Target, Immunity protein 50: MSEDLPLLFGHVFQVWSYSKSHRKLVLRGRPGQEYDEFVDVVFNDVLGMKIASSYPQLSVAIAADVSEMDEFLDMPERYDRGFVNLEVSDGTRRGFVVCKSVVVHRGTGWYGQENSSGDPCS

Starting nanobody (numbered sequentially along the chain): EVQLLESGGGEVQPGGSLRLSCAASGFTFSSSEMHWYRQAPGKQREWVSTISSGGSTNYASSVKGRFTISRDNAKNTLYLQMSSLRAEDTAVYYCAKISVDLRDYRFRRYWGQGTLVTVKP

Computed backbone of the complex, before any changes:
């Protein structure tokens, strides 16, 4: 079973975290007027990236022009090692993430973080 | 299972034209983003062109203006029209589909066997 790219989200996204030890990038779509829960787009085994700190919406697609990634990374063998060049954009600003997998997670339990400040659940 | 079968390769003179085809099965072709890649002897496989499910196209700078990607969703077939061919276009050309595997969320690249294009003087 498989799912085709692109992944499209209407949330406002921001860089949430980057784990150096696991080379894992998380972009988090925040809850808002149309959304009751956050959405995490998790990129695993990140080889390289060029991303904005936030996006008013998010598109993740296989990059149509890979020349920037080829020049930036200078690692031609990545094509046979399971890396995929992804374009990350909001429709106008274009960046990239080169990685081996992407997963979409919803809710607060993905990171095991719990805010103990007592904020009420909306 | 995803299957991609390229055809249409052959020998051609510089400045000549060829049309490559890729017959697809085992997935919903009309909703899939499709790609052409090529690999010249001794070189890494490189991206050539992409067509979205909605028909938007993009090209590597080395082929822009000379190659045209297209699709026929009724026939589950991807095409690459090549013109003004040059010696550096000599390569094995691959039709490709890249998907997220829902079992482990890793990208899976699905390639055909390739079709050889040789541009000879």
């Amino acid at each position: 079973m498989s799912e085709d790219l692109p992944l499209l989200f209407g949330h406002v996204f921001q860089v949430w975290s980057y784990s150096k030890s696991h080379r894992k990038l998380v972009l988090r779509g925040r809850p808002g007027q149309e959304y009751d829960e956050f959405v995490d787009v998790v990129f695993n085994d990140v080889l390289g990236m060029k991303i904005a700190s936030s996006y008013p919406q998010l598109s993740v697609a296989i990059a149509a022009d890979v020349s920037e990634m080829d020049e930036f990374l200078d690692m031609p063998e990545r094509y046979d090692r399971g890396f995929v060049n992804l374009e990350v954009s909001d429709g106008t600003r274009r960046g990239f993430v080169v990685c081996k997998s992407v997963v979409v997670h919803r809710g607060t339990g993905w990171y095991g973080q719990e805010n103990s400040s007592g904020d009420p659940c909306s | 299972e995803v299957q991609l079968l390229e055809s249409g390769g052959g020998e051609v003179q510089p400045g000549g034209s060829l049309r490559l085809s890729c017959a697809a099965s085992g997935f919903t072709f009309s909703s899939s983003e499709m790609h052409w890649y090529r690999q010249a002897p001794g070189k890494q496989r490189e991206w050539v062109s992409t067509i979205s499910s909605g028909g938007s196209t993009n090209y590597a700078s080395s082929v822009k203006g000379r190659f045209t990607i297209s699709r026929d969703n009724a026939k589950n077939t991807l095409y690459l029209q090549m013109s003004s061919l040059r010696a550096e276009d000599t390569a094995v050309y691959y039709c490709a589909k890249i998907s997220v595997d829902l079992r482990d969320y890793r990208f899976r690249r699905y390639w055909g066997q390739g079709t050889l294009v040789t541009v000879k003087p």

Nothing was measured in the lab: all structures were predicted, and each effect was judged by the score the prediction gave the interface.

## Mutant 1: T50→R/R109→S

The double mutant T50→R/R109→S was inferior to the starting design by the score. In the binder, T50 of CDR2 had rested against target A64, while R109 of CDR3 had hydrogen-bonded to the target backbone at Y79 and F83. The mutant could not be placed reliably on the target. Arginine may have been too bulky beside A64, or serine too short to reach that backbone, but the two effects were not separated.

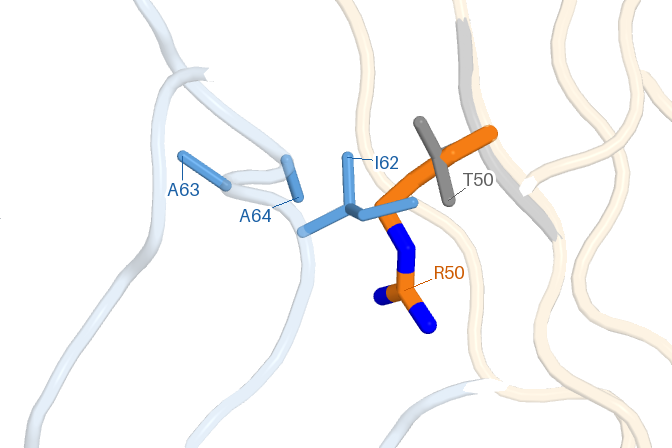
T50→R laid onto the earlier pose near target I62, A63 and A64, with the old side chain gray, the new one orange and target residues blue. Throughout, dashed lines are the polar contacts of just the one model drawn; some don't hold up in repeat predictions, and the text doesn't count them.

## Mutant 2: L102→Q/R106→N

Two CDR3 mutations, L102→Q/R106→N, together scored as inferior to the start. Binder L102 had paired its backbone with target M1 and touched S2 and E3, and binder R106 had formed a salt bridge with target D45 while lying against S101. No dependable complex was predicted. Neutral asparagine cannot keep a salt bridge and glutamine is more polar than leucine, so either could have contributed.

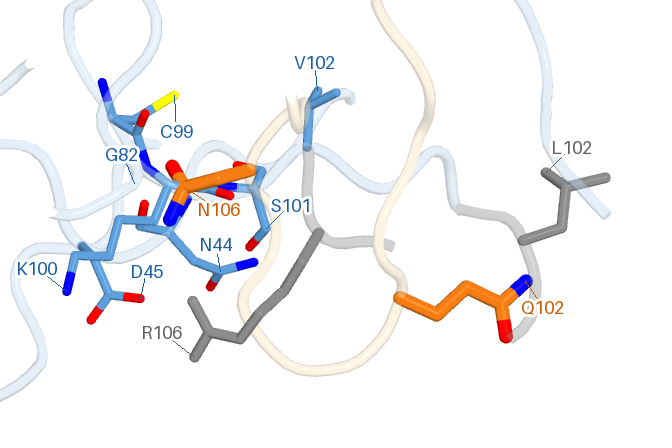
L102→Q/R106→N laid onto the earlier pose, with target N44, D45, G82 and C99 to V102.

## Mutant 3: S32→K

By the score, S32→K in CDR1 was inferior to the starting design. The serine had hydrogen-bonded to target D4. Lysine might seem a natural partner for an aspartate, yet the binding mode became uncertain, perhaps because its long chain did not fit a spacing suited to a short hydroxyl side chain.

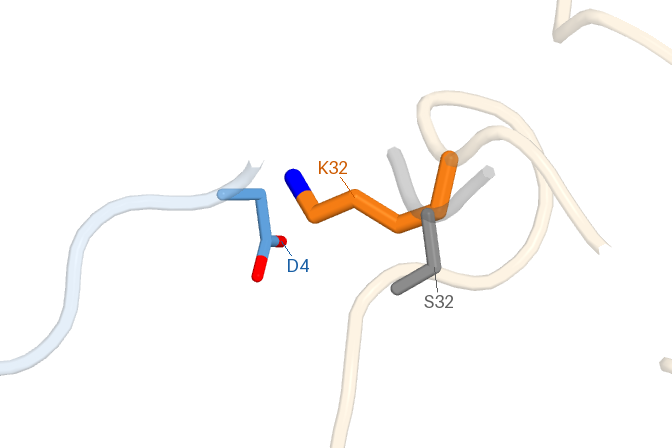
S32→K beside target D4.

## Mutant 4: S99→E/Y105→L

Combining S99→E/Y105→L in CDR3 gave a design inferior to the start, with no clear placement on the target. Binder S99 had only grazed target S2, E3 and D4, while Y105 had leaned on target V103 and shared a backbone hydrogen bond with V102. Glutamate may have been repelled by the two acidic residues, and leucine may have covered V103 less well than a ring.

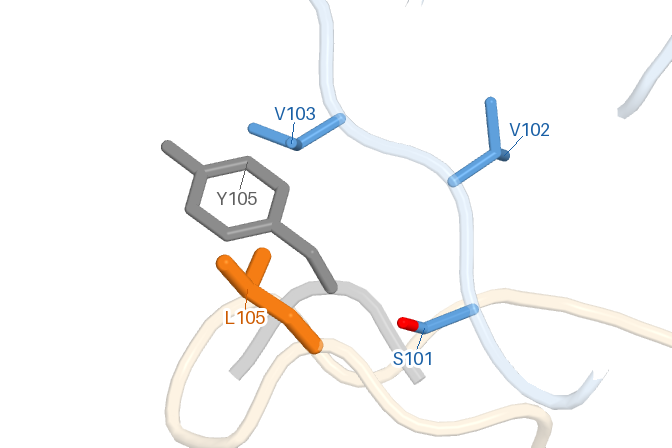
Y105→L laid onto the earlier pose beside target S101, V102 and V103.

## Mutant 5: R106→S/R109→H

R106→S/R109→H proved inferior by the score, so the starting design remained the current lead. The pair removed the arginine that bridged to target D45 and the one that bonded to the target backbone at Y79 and F83. Both replacements are shorter and largely uncharged, which plausibly put those partners out of reach, although the predicted complex was too uncertain to show it.

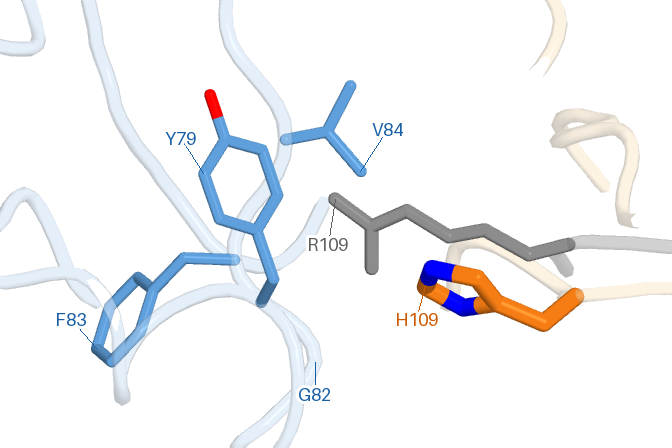
R109→H near target Y79, G82, F83 and V84.

## Mutant 6: S52→T/V100→R

With S52→T/V100→R, the design was far superior to the start by the score. In CDR2, S52 had made no consistent contact, whereas T52 hydrogen-bonded to the backbone of target A64 and nestled against A64 and V66. In CDR3, V100 had touched target L5 and paired backbones with E3. R100 still engaged both, and also reached target V102, lying against it and bonding to its backbone.

The binder shifted as well. Its H35 moved from target I62 to Y79, its Y37 bonded to the Y79 backbone, and its W47 took over target P76 from Q44. The bond from binder S32 to target D4 was lost. Threonine's extra methyl and arginine's reach may both have helped, but neither was tested alone. Both mutations were carried forward in the current lead.

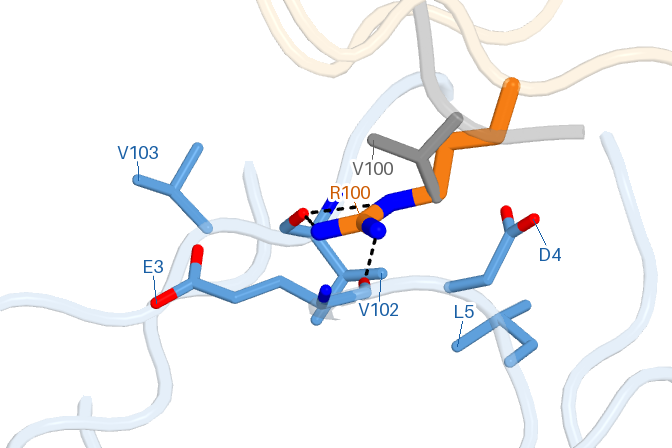
V100→R among target E3, D4, L5, V102 and V103.

## Mutant 7: G54→N

G54→N in CDR2 was inferior to the current lead by the score. The glycine had made a main-chain hydrogen bond with target A64. Asparagine merely rested against A64, and nearby binder S56 lost its bond to target D65. Glycine probably allowed a loop shape that aligned both bonds.

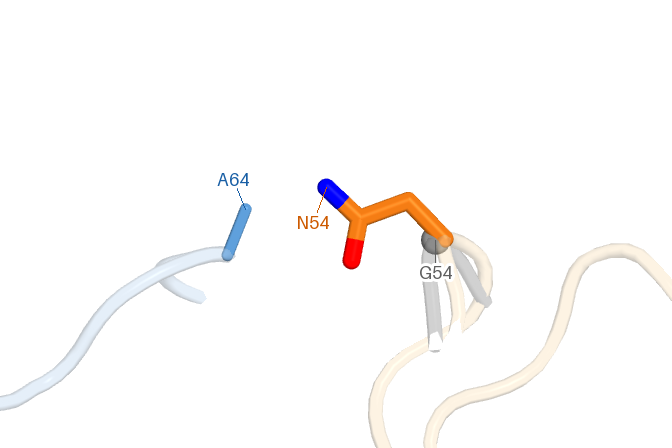
G54→N beside target A64, with the old binder laid onto the new pose.

## Mutant 8: N58→T/F107→L

The score for N58→T/F107→L was far inferior to that of the current lead, and no trustworthy arrangement emerged. Binder N58 had hydrogen-bonded to target D70. Binder F107 had sat among target L5, V84, L86, K100, S101 and V102, pairing its backbone with K100. Leucine may have underfilled this largely hydrophobic site, and threonine may have fallen short of D70; the share of each was unknown.

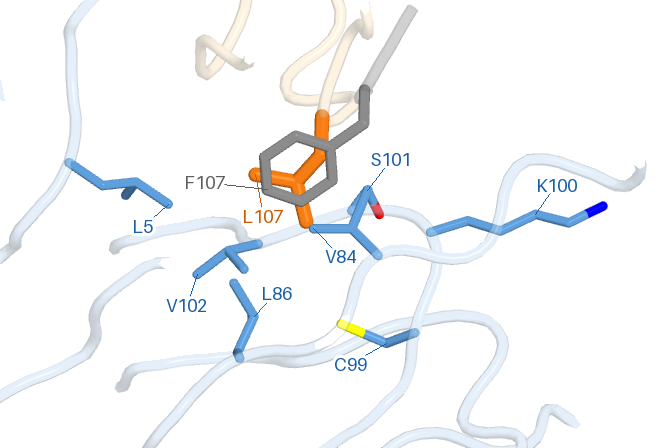
F107→L among target L5, V84, L86 and C99 to V102.

## Mutant 9: G55→R/R109→S

G55→R/R109→S came out far inferior by the score. In the current lead, G55 only brushed target A64, and R109 had just marginal contact with target Y79, G82, F83 and V84. Such light contacts did not explain the large drop, and the mutant gave no reliable structure to inspect.

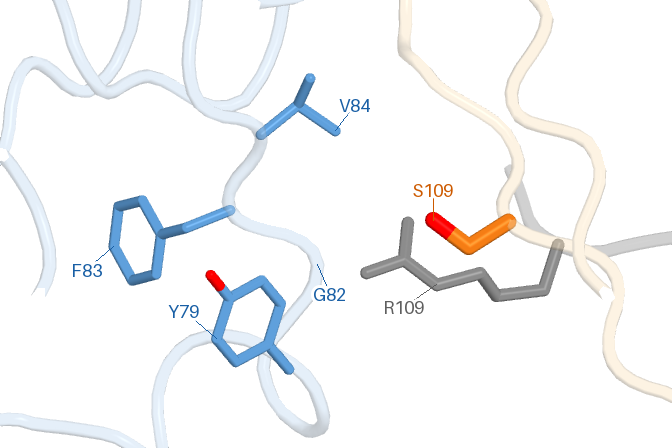
R109→S near target Y79, G82, F83 and V84.

## Mutant 10: T52→Y/G54→Q

Enlarging two CDR2 residues through T52→Y/G54→Q made the design far inferior to the current lead. Both original residues had hydrogen-bonded to the backbone of target A64, with T52 also fitting against A64 and V66. The mutant's position was unresolved. A loop lying so close to the target's main chain probably had little room for larger side chains.

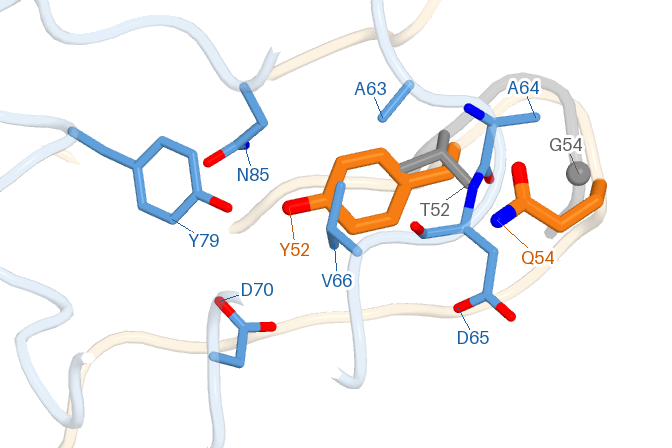
T52→Y/G54→Q laid onto the earlier pose near target A63 to V66, D70, Y79 and N85.

## Mutant 11: S56→I

The single mutation S56→I was inferior by the score. Serine had hydrogen-bonded to target D65, while isoleucine, lacking a hydroxyl, found no lasting partner. The binder moved: its H35 left target Y79, its Y37 traded a backbone bond for simple contact with Y79, its W47 lost target P76 and gained V66, and its Q44 met target E77. The serine's bond therefore seemed to help hold the binder's orientation.

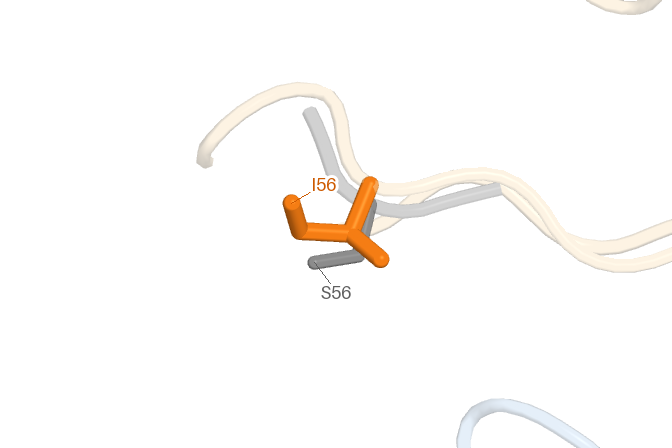
S56→I with the old binder laid onto the new pose and no target residue near enough to draw.

## Mutant 12: T52→F/Y105→H

Against the current lead, T52→F/Y105→H scored as far inferior and lacked a credible docking position. Phenylalanine removed the threonine hydroxyl from beside the backbone of target A64 and added bulk near V66. Histidine offered target V103 a smaller, more polar ring than tyrosine had. Either could have been responsible, though both mutants with an aromatic residue at binder position 52 fared badly.

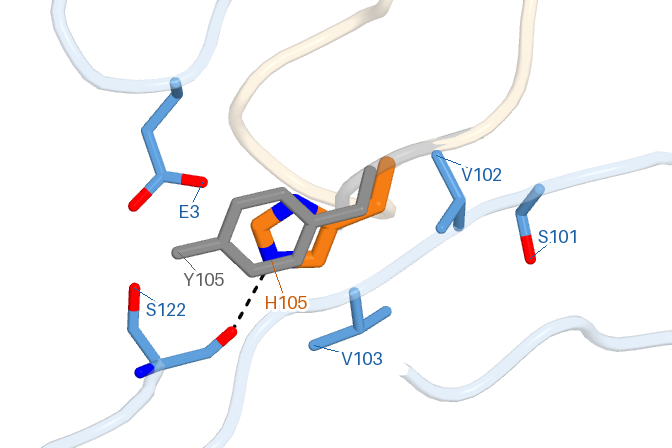
Y105→H with target E3, S101, V102, V103 and S122.

## Mutant 13: G55→A/R106→P

G55→A/R106→P was far inferior by the score, with no well-defined complex. Binder G55 had scarcely met target A64, but R106 had held the salt bridge to target D45 and lain along S101. Proline removed that charge and may have distorted the backbone between binder Y105 and F107. A cost from alanine in the CDR2 turn could not be excluded.

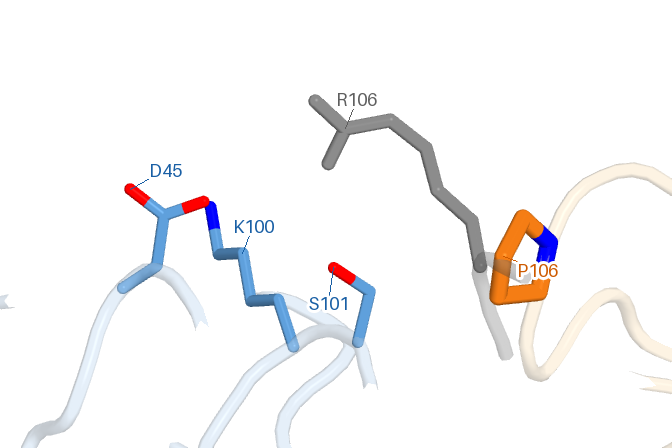
R106→P near target D45, K100 and S101.

## Mutant 14: Y105→L

Tried alone on the current lead, Y105→L was far inferior by the score. The tyrosine had lain against target V103, and with leucine the binder could no longer be positioned with confidence. Hydrophobic character alone was apparently not enough. A need for tyrosine's broad ring would also fit the earlier double mutants with leucine or histidine here.

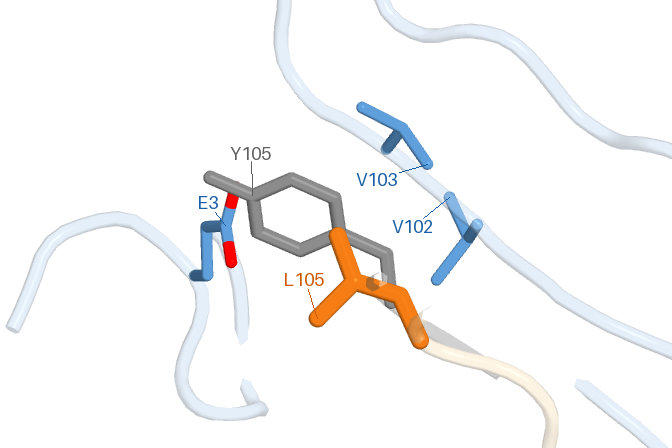
Y105→L beside target E3, V102 and V103.

## Mutant 15: E33→R

Reversing a CDR1 charge with E33→R left the design far inferior to the current lead. The glutamate had only skirted target I62, A63, Y79 and N85, and the mutant had no settled placement. Those faint contacts did not account for the loss, although arginine may have crowded the site.

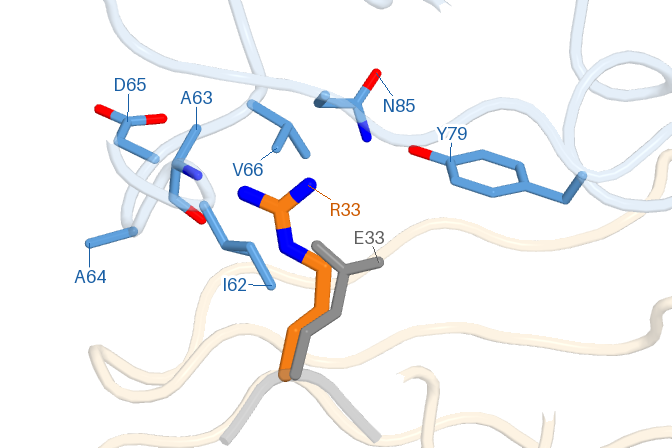
E33→R laid onto the earlier pose near target I62 to V66, Y79 and N85.

## Mutant 16: F107→Y

F107→Y added a single hydroxyl and was far inferior by the score. The phenylalanine had been surrounded by target L5, V84, L86 and K100 to V102. No convincing complex was predicted with tyrosine. This mostly nonpolar pocket likely offered the hydroxyl neither space nor a hydrogen-bond partner to repay its removal from water.

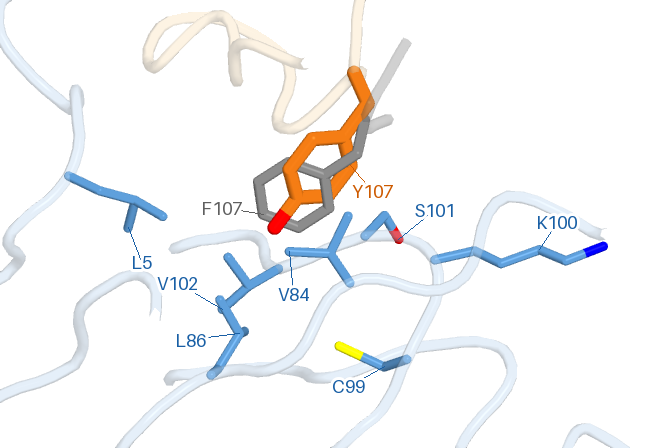
F107→Y laid onto the earlier pose among target L5, V84, L86 and C99 to V102.

## Mutant 17: R100→Y

R100→Y in CDR3 was far superior to the current lead by the score. Like arginine, tyrosine touched target L5 and V102 and hydrogen-bonded to the V102 backbone. It also lay against target D4 and L7, and a main-chain bond with D4 replaced the bond to E3. Elsewhere, binder N58 gained contact with target P76, while binder Y37 lost its bond to Y79 and T52 eased off A64, keeping its hydrogen bond.

The ring probably covered this leucine and valine patch better than either short valine or flexible, charged arginine, while still offering a hydrogen-bond donor. Y100 was carried forward with T52 in the current lead.

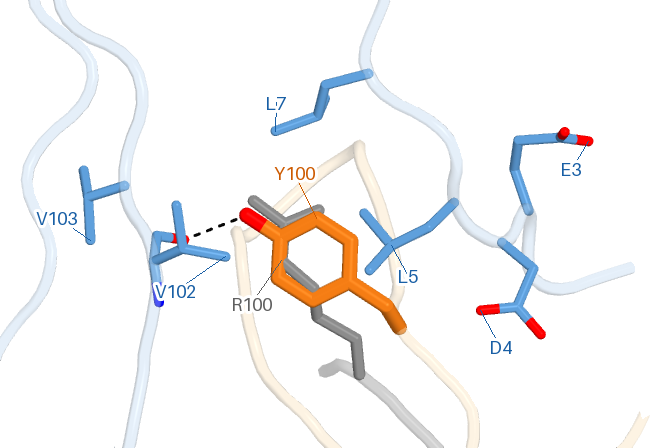
R100→Y among target E3, D4, L5, L7, V102 and V103.

## Mutant 18: E33→S

By the score, E33→S was far inferior to the current lead. Glutamate had made only glancing contact with target I62, Y79 and N85, and serine made none that persisted. The binder slid, so that its H35 and W47 lost target Y79 and W47 also left P76. New contacts formed from binder Y37, Q44 and W47 to target Y79, P76 and D65, respectively. Since both a larger and a smaller replacement did poorly, E33 may have supported the binding geometry indirectly.

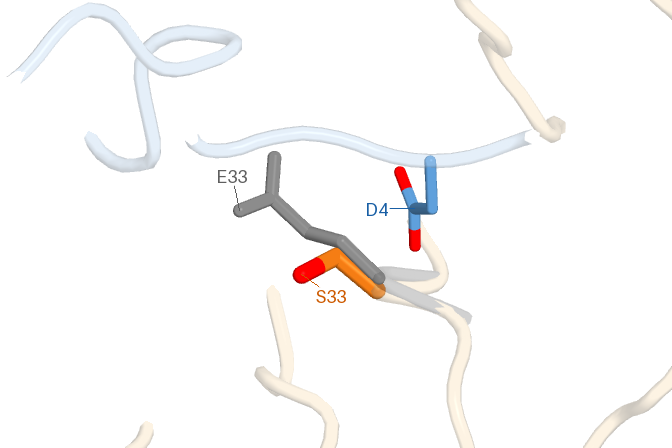
E33→S with target D4, the old binder laid onto the new pose.

## The final design and what the target favored

The best design overall was mutant 17, which differed from the start by S52→T/V100→Y. It was far superior to the start by the score, and its interface was predicted with moderate confidence.

Final sequence: EVQLLESGGGEVQPGGSLRLSCAASGFTFSSSEMHWYRQAPGKQREWVSTITSGGSTNYASSVKGRFTISRDNAKNTLYLQMSSLRAEDTAVYYCAKISYDLRDYRFRRYWGQGTLVTVKP

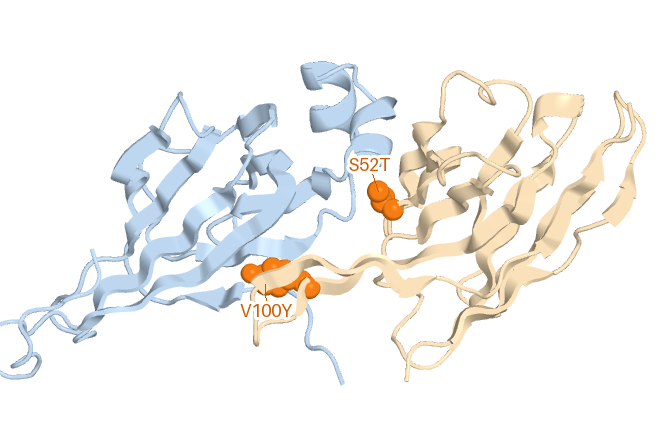
The whole final complex, with the target pale blue, the binder pale orange and the side chains changed by S52→T/V100→Y as orange spheres.

The predictions favored a CDR3 that laid aromatic rings on the target's hydrophobic surface. Binder Y100 covered target L5, L7 and V102, Y105 lay on target V103 and V104, and F107 sat among target L5, I62, V84, S101 and V102. Binder I98 and L102 added aliphatic contacts with target V84 and L7.

In CDR2, they favored small residues able to hydrogen-bond at close range: T52 and G54 to the backbone of target A64, S56 to target D65 and V66, and N58 to target D70. Binder H35, W47, T50 and N58 gathered around target Y79.

The single mutations to avoid were leucine at binder position 105, tyrosine at 107, asparagine at 54, isoleucine at 56, lysine at 32, and arginine or serine in place of E33, despite its sparse contacts. On the weaker evidence of double mutants, the predictions also favored keeping positions 50 and 52 small and retaining G55, R106 and R109.